Biochemist: How does an antibody grip a site that mixes basic side chains, exposed hydrophobic groups and a glycine-containing loop? That is the problem posed by this bacterial MmcQ/YjbR family protein.

Target: MIDDEVAARLRDICLGLPETEEQPFGGHTAPSFRVRGKLFVMTSEDGRSMTFKAGPGVQEALVGSQPERFFVPPYVGAKGWVGAWLTAVHDWDELDELIRDSYRLVAPRRLAALLDG

Starting Fv: VH: EVQLVQSGAEVKKPGSSVKVSCKASGGSSKDYGNSWVRQAPGQGLEWMGVIYTRNGKTNYAQKFQGRVTITADESTSTAYMELSSLRSEDTAVYYCARMLDLGGITYIEYWGQGTLVTVSS VL: NFMLTQPHSVSESPGKTVTISCTRSSGSIDSNAVQWYQQRPGSAPTTVIYENDERPSGVPDRFSGSIDSSSNSASLTISGLKTEDEADYYCQSQDSSKETLVFGGGTKLTVL

Backbone model:
């Protein structure tokens, strides 16, 4: 199960973005976040990792330079998603930026533009 | 890749029950939903329900609540759908369908070949 | 639950482009991602679009999906139509509050 403090930090970041929802659906009970029906952040059921969508070349850069922190997730990795170990030490400012970038890639352009203030 | 192989066609009398099996082979993850979708002759697709392998949670379309039971046996990688109190309008092809259940991504990725169930006297 | 309404049939000539609509009756089309399935006669369905606009591996890029919030609808667009595209097409979404899947009524595509 995901640590309560980590879940609270993820919810604060993800639900602070425009028109986002945390939707329970399926057999997965770990936090997952959507904008306009599309996922931009999900967490593993055991709470050890999260995944987010990344732009061209970013998956290769993160996983290649820091393989102890980032990995290519199964299934969605072929679509450029990146896994991050939540059991590793992370800078929450860095994770916030990665989450916001995932949001920008998934959200309609009008909503993504609201982040550029 | 994953293949879903269903049990063979069945002819049933009104008032009886049918149990259709769906065996998965190939693939790697066990975090999925097994949905059942039926299609009456000349008609569209109708979702019946799902079982999720992670926690055994089931959910059924209201139309079938009380008549359908969906189960899974993870040791044999097989899901089952049982429909009771059969009527002639239950004549349909019944599909099993694997839903990817990965962090809330839930769409049908693989379909079985279908099982024709004919209900006639 | 909401309904997803599709035209009963559409037709178009080989090499042309066809668009199949999927209109949500209540609530917003933007609330849940839309999938599209192709079913050739006598065969099981196969997935051609998921998450509004994503293609599974092996689906050609002439298949595309889109969402129009103003008309509360999703669309499947098939360009460069081929005779093998003749099939029934179904849209599908989720009702998150009831945790159910909702299918559209289906559209028969004829390639003339």
């Amino acid at each position: 199960m995901i640590d309560d403090e980590v879940a609270a930090r993820l919810r604060d970041i993800c639900l602070g973005l425009p028109e986002t929802e945390e939707q329970p659906f399926g057999g997965h009970t770990a936090p997952s976040f959507r904008v306009r029906g599309k996922l931009f952040v999900m967490t593993s059921e055991d709470g050890r990792s999260m995944t987010f969508k990344a732009g061209p070349g970013v998956q290769e850069a993160l996983v290649g330079s820091q393989p102890e922190r980032f990995f290519v997730p199964p299934y969605v990795g072929a679509k450029g998603w990146v896994g991050a170990w939540l059991t590793a030490v992370h800078d929450w400012d860095e994770l916030d930026e990665l989450i916001r970038d995932s949001y920008r890639l998934v959200a309609p352009r009008r909503l993504a533009a609201l982040l550029d203030g | 890749e994953v293949q879903l192989v269903q049990s063979g066609a069945e002819v049933k009398k009104p008032g009886s029950s049918v149990k259709v099996s769906c065996k998965a082979s190939g693939g790697s993850s066990k975090d999925y939903g097994n949905s059942w979708v039926r299609q009456a002759p000349g008609q569209g697709l109708e979702w019946m329900g799902v079982i999720y392998t992670r926690n055994g949670k089931t959910n059924y379309a209201q139309k079938f609540q009380g008549r359908v039971t969906i189960t899974a046996d993870e040791s044999t990688s097989t899901a089952y759908m049982e429909l009771s109190s059969l009527r002639s309008e239950d004549t349909a092809v019944y599909y099993c369908a694997r839903m990817l259940d990965l962090g809330g991504i839930t769409y049908i990725e693989y379909w079985g070949q279908g099982t024709l169930v004919t209900v006639s006297s | 639950n909401f309904m997803l309404t599709q035209p009963h049939s559409v037709s178009e000539s080989p090499g042309k482009t066809v668009t199949i609509s999927c209109t949500r009756s209540s609530g917003s089309i933007d609330s849940n991602a839309v999938q599209w399935y192709q079913q050739r006669p006598g065969s099981a369905p196969t997935t051609v679009i998921y998450e509004n606009d994503e293609r599974p591996s092996g689906v050609p890029d002439r298949f595309s999906g889109s969402i129009d919030s103003s008309s509360n609808s999703a669309s499947l667009t098939i360009s460069g139509l081929k005779t093998e595209d003749e099939a029934d097409y179904y849209c599908q979404s989720q009702d998150s509050s009831k945790e159910t899947l909702v299918f559209g009524g289906g559209t028969k595509l004829t390639v003339l």

Structural biologist: All the structures and outcomes here are computed, with nothing measured. Numbering is sequential along each chain, without an antibody scheme.

Biochemist: Take heavy G104D first. The glycine's backbone hydrogen-bonds to target R34.

Structural biologist: Predicted affinity falls, so the start remains the current lead. No reliable pose emerges, but this CDR-H3 position may need glycine's small size or flexibility.

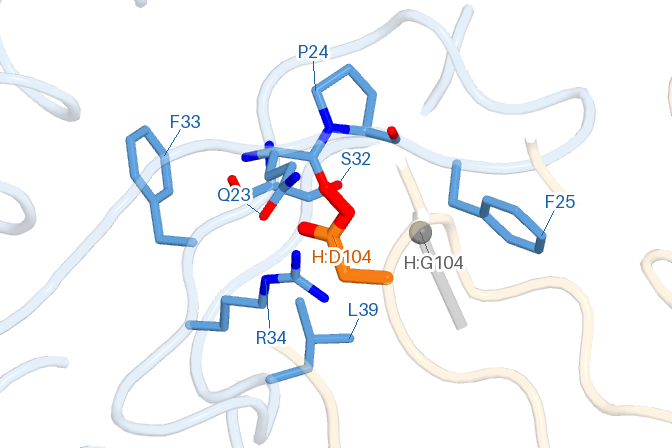
Heavy G104D near target S32, R34 and L39, with the old residue gray, the new orange and the target blue. Dashes in these pictures mark polar contacts in a single prediction; the text goes by what most predictions agree on, which may be fewer bonds.

Biochemist: And light E51D/E54K? E51 forms a salt bridge with target R34, and E54 with target K38 and K53.

Structural biologist: Predicted affinity falls sharply, and the pose is uncertain. Lysine facing lysines probably repels, and aspartate may reach less well, but their effects can't be separated.

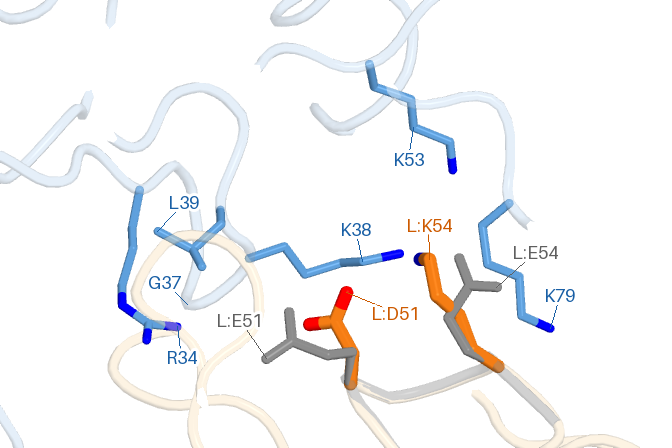
Light E51D/E54K laid onto the earlier pose, near target R34, K38 and K53.

Biochemist: What about heavy K57T with light E99W? The lysine grazes target G26, and the glutamate rests against F25.

Structural biologist: Predicted affinity holds steady. Threonine meets target G27 and tryptophan covers G26 and G27, while heavy S29 loses its backbone hydrogen bond to target Y75. Gains and losses may cancel, and neither edit is kept.

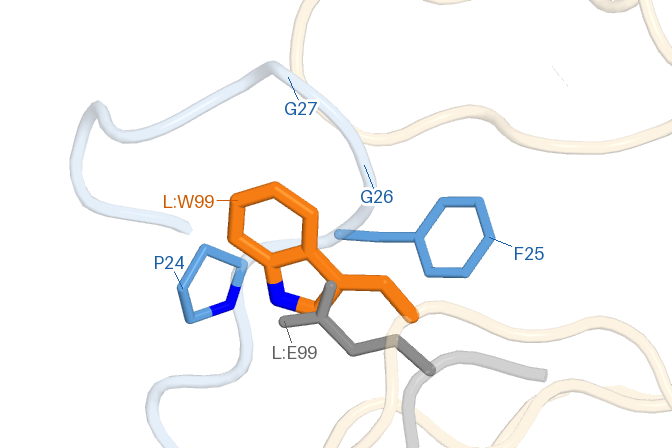
Light E99W beside target F25, G26 and G27.

Biochemist: Suppose that glutamate against target F25 is shortened instead, as light E99D?

Structural biologist: Predicted affinity barely moves. Aspartate still touches F25 and hydrogen-bonds to the target G26 backbone, but heavy Y52 and N55 let go of target G27, perhaps an even trade.

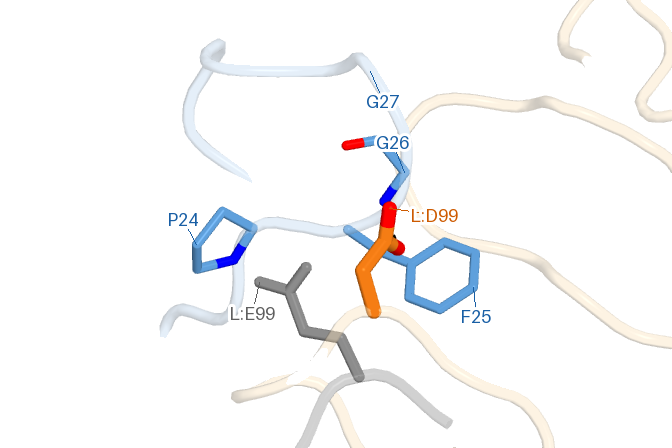
Light E99D beside target F25 and G26.

Biochemist: Next is light D30L/D53G. D30 pairs with target R36 and bonds backbone to backbone with G37, while D53 pairs with target K38.

Structural biologist: This step brings a fall in predicted affinity, and the start stays the current lead. There is no dependable pose. Removing both acids plausibly weakens attraction to the basic patch, though neither edit can be blamed alone.

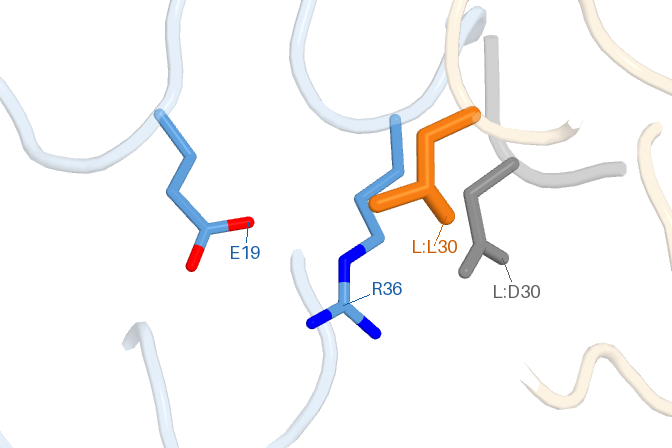
Light D30L near target E19 and R36.

Biochemist: How about heavy D101Y with light N32S? The aspartate hydrogen-bonds to the target G27 backbone, the asparagine to target Q23.

Structural biologist: Predicted affinity is about the same, and neither is adopted. Tyrosine only brushes target F25, H28 and E45, and serine skims Q23 and G37. The original hydrogen bonds seem dispensable here.

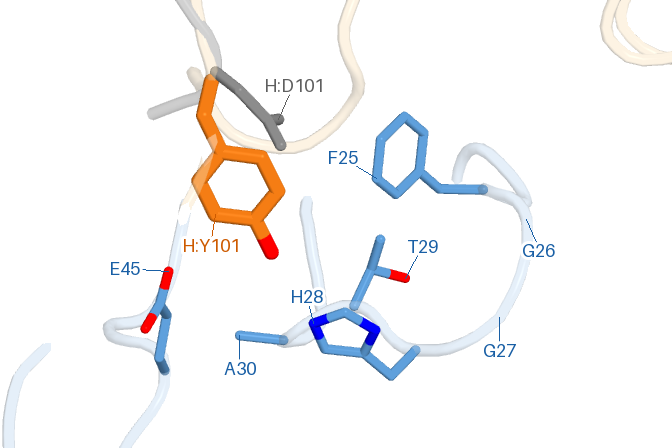
Heavy D101Y near target F25, G27, H28 and E45.

Biochemist: And heavy I105L with light N52Y? The isoleucine lies against target L39 and M42, the asparagine against K38.

Structural biologist: Predicted affinity rises sharply, making this the current lead. Leucine retains target L39, and tyrosine lies across G37 and K38, although heavy S29, N55 and G103 lose hydrogen bonds to the target. The ring's broader surface may help, or leucine may fit more comfortably; the credit belongs to the pair.

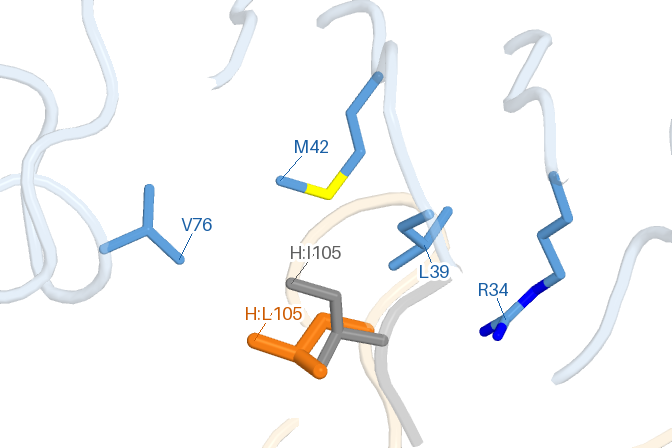
Heavy I105L near target L39 and M42.

Biochemist: From there, what does light D30T do? That is the aspartate holding target R36 and G37.

Structural biologist: Predicted affinity rises, and the edit joins the current lead. Threonine leans on R36 without the salt bridge or the G37 backbone bond. These contacts don't explain the gain, but an acid appears unnecessary here.

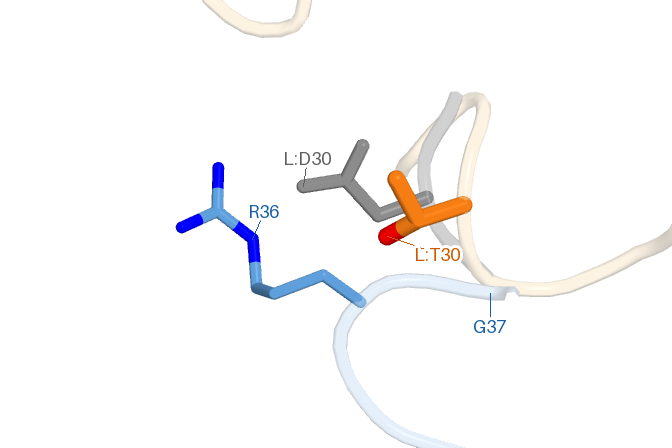
Light D30T beside target R36 and G37.

Biochemist: Then light Y52R/D53E? In the current lead, the tyrosine touches target G37 and the aspartate pairs with K38.

Structural biologist: Predicted affinity falls, so both are dropped. Arginine still touches G37 and glutamate still pairs with K38, leaving the cause unclear. Added positive charge may be unwelcome beside a basic patch, or the longer acid may fit less well.

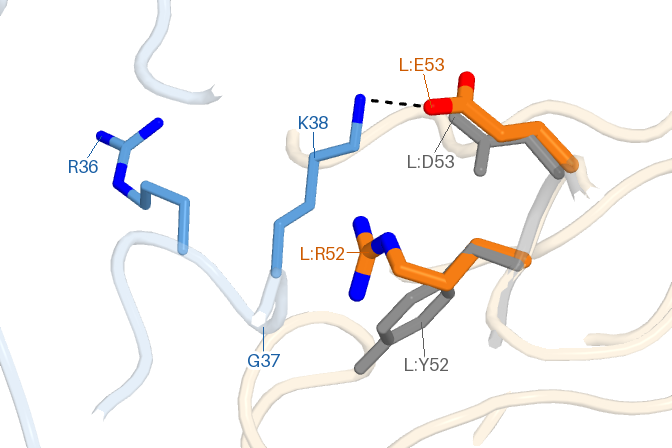
Light Y52R/D53E near target R36, G37 and K38.

Biochemist: What of heavy Y52W? This CDR-H2 tyrosine sits on target G26 and G27.

Structural biologist: There is little change in predicted affinity, and tyrosine stays. Tryptophan shifts to target F25. Heavy R54 gains a salt bridge with target E45 while heavy D101 loses its bond to target G27, possibly balancing out.

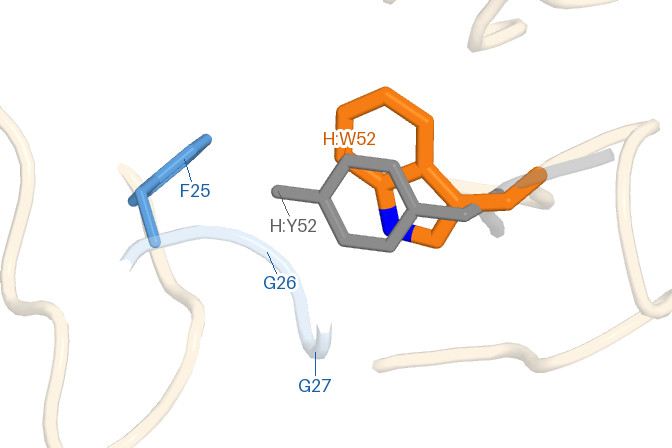
Heavy Y52W beside target F25, G26 and G27.

Biochemist: And heavy L102Y, where leucine contacts target Y75?

Structural biologist: Predicted affinity rises, and this becomes the current lead. Tyrosine keeps Y75 and reaches target M42 and P74, while heavy D31 now touches and hydrogen-bonds to Y75. The larger ring probably fills this hydrophobic patch better, outweighing contacts lost at target H28.

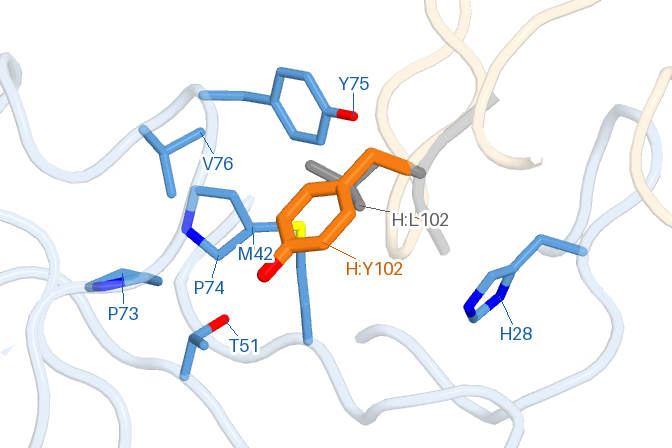
Heavy L102Y among target M42, P74 and Y75.

Biochemist: Back at the tyrosine over target G26 and G27, how does heavy Y52I fare?

Structural biologist: Predicted affinity falls. Isoleucine hardly reaches G26; heavy D101 also releases target G27, and light E54 releases target K53. Since tryptophan is tolerated, a flat aromatic face probably suits this loop better than a branched chain.

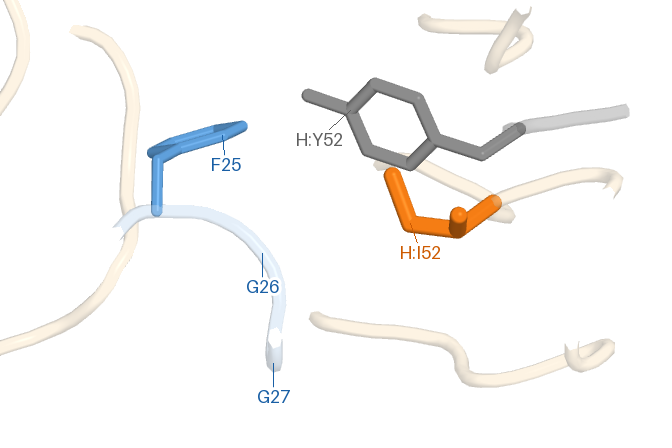
Heavy Y52I beside target F25, G26 and G27.

Biochemist: What about heavy Y32M with light S31H? The tyrosine grazes target Y75, and the serine's backbone hydrogen-bonds to target Q23.

Structural biologist: Predicted affinity stays level, and the current lead stands. Methionine finds no lasting contact, histidine brushes target E21 and Q23, and light S69 gains a hydrogen bond to target R36. Both edited side chains seem peripheral.

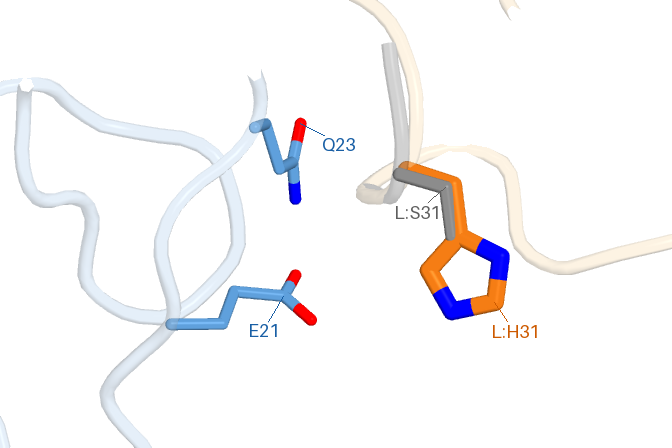
Light S31H near target E21 and Q23.

Biochemist: And heavy D101P, at the aspartate bonded to the target G27 backbone?

Structural biologist: Predicted affinity falls steeply. Proline merely skims target E45, and heavy D31 and Y102 both come away from target Y75. The tyrosine variant gives up the same G27 bond without apparent cost, so proline's constrained backbone probably distorts CDR-H3.

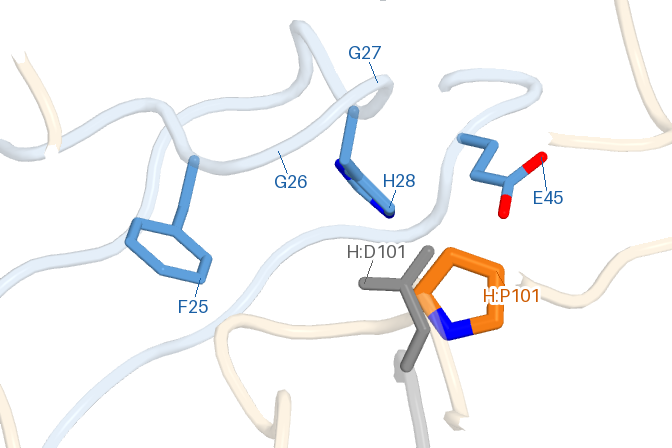
Heavy D101P near target G27, H28 and E45.

Biochemist: Which design comes out best overall?

Structural biologist: The one carrying heavy L102Y/I105L and light D30T/N52Y. Its predicted affinity is far above the start's, and its interface is modelled with confidence.

Its sequence: VH: EVQLVQSGAEVKKPGSSVKVSCKASGGSSKDYGNSWVRQAPGQGLEWMGVIYTRNGKTNYAQKFQGRVTITADESTSTAYMELSSLRSEDTAVYYCARMLDYGGLTYIEYWGQGTLVTVSS VL: NFMLTQPHSVSESPGKTVTISCTRSSGSITSNAVQWYQQRPGSAPTTVIYEYDERPSGVPDRFSGSIDSSSNSASLTISGLKTEDEADYYCQSQDSSKETLVFGGGTKLTVL

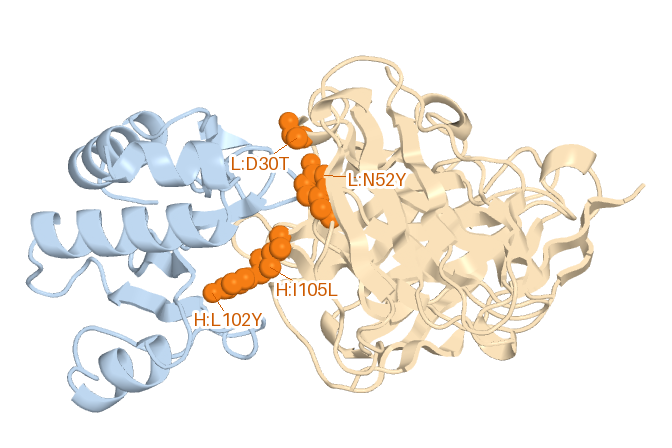
The final complex, with the target pale blue, the binder pale orange and side chains differing from the start as orange spheres.

Biochemist: So what does this target want from a binder?

Structural biologist: The predictions favor acids at light 51, 53 and 54, facing target R34, K38, K53 and K79, while light 30 does better with threonine against target R36. They favor aromatic rings at heavy 102, against target M42, P74 and Y75, and at heavy 52, over the target's F25 to G27 loop. Heavy L105 on target L39 and light Y52 on target G37 are favored as a pair.

They also favor keeping glycine at heavy 104, and avoiding proline at heavy 101, isoleucine at heavy 52 and, judging from paired edits, extra positive charge in CDR-L2.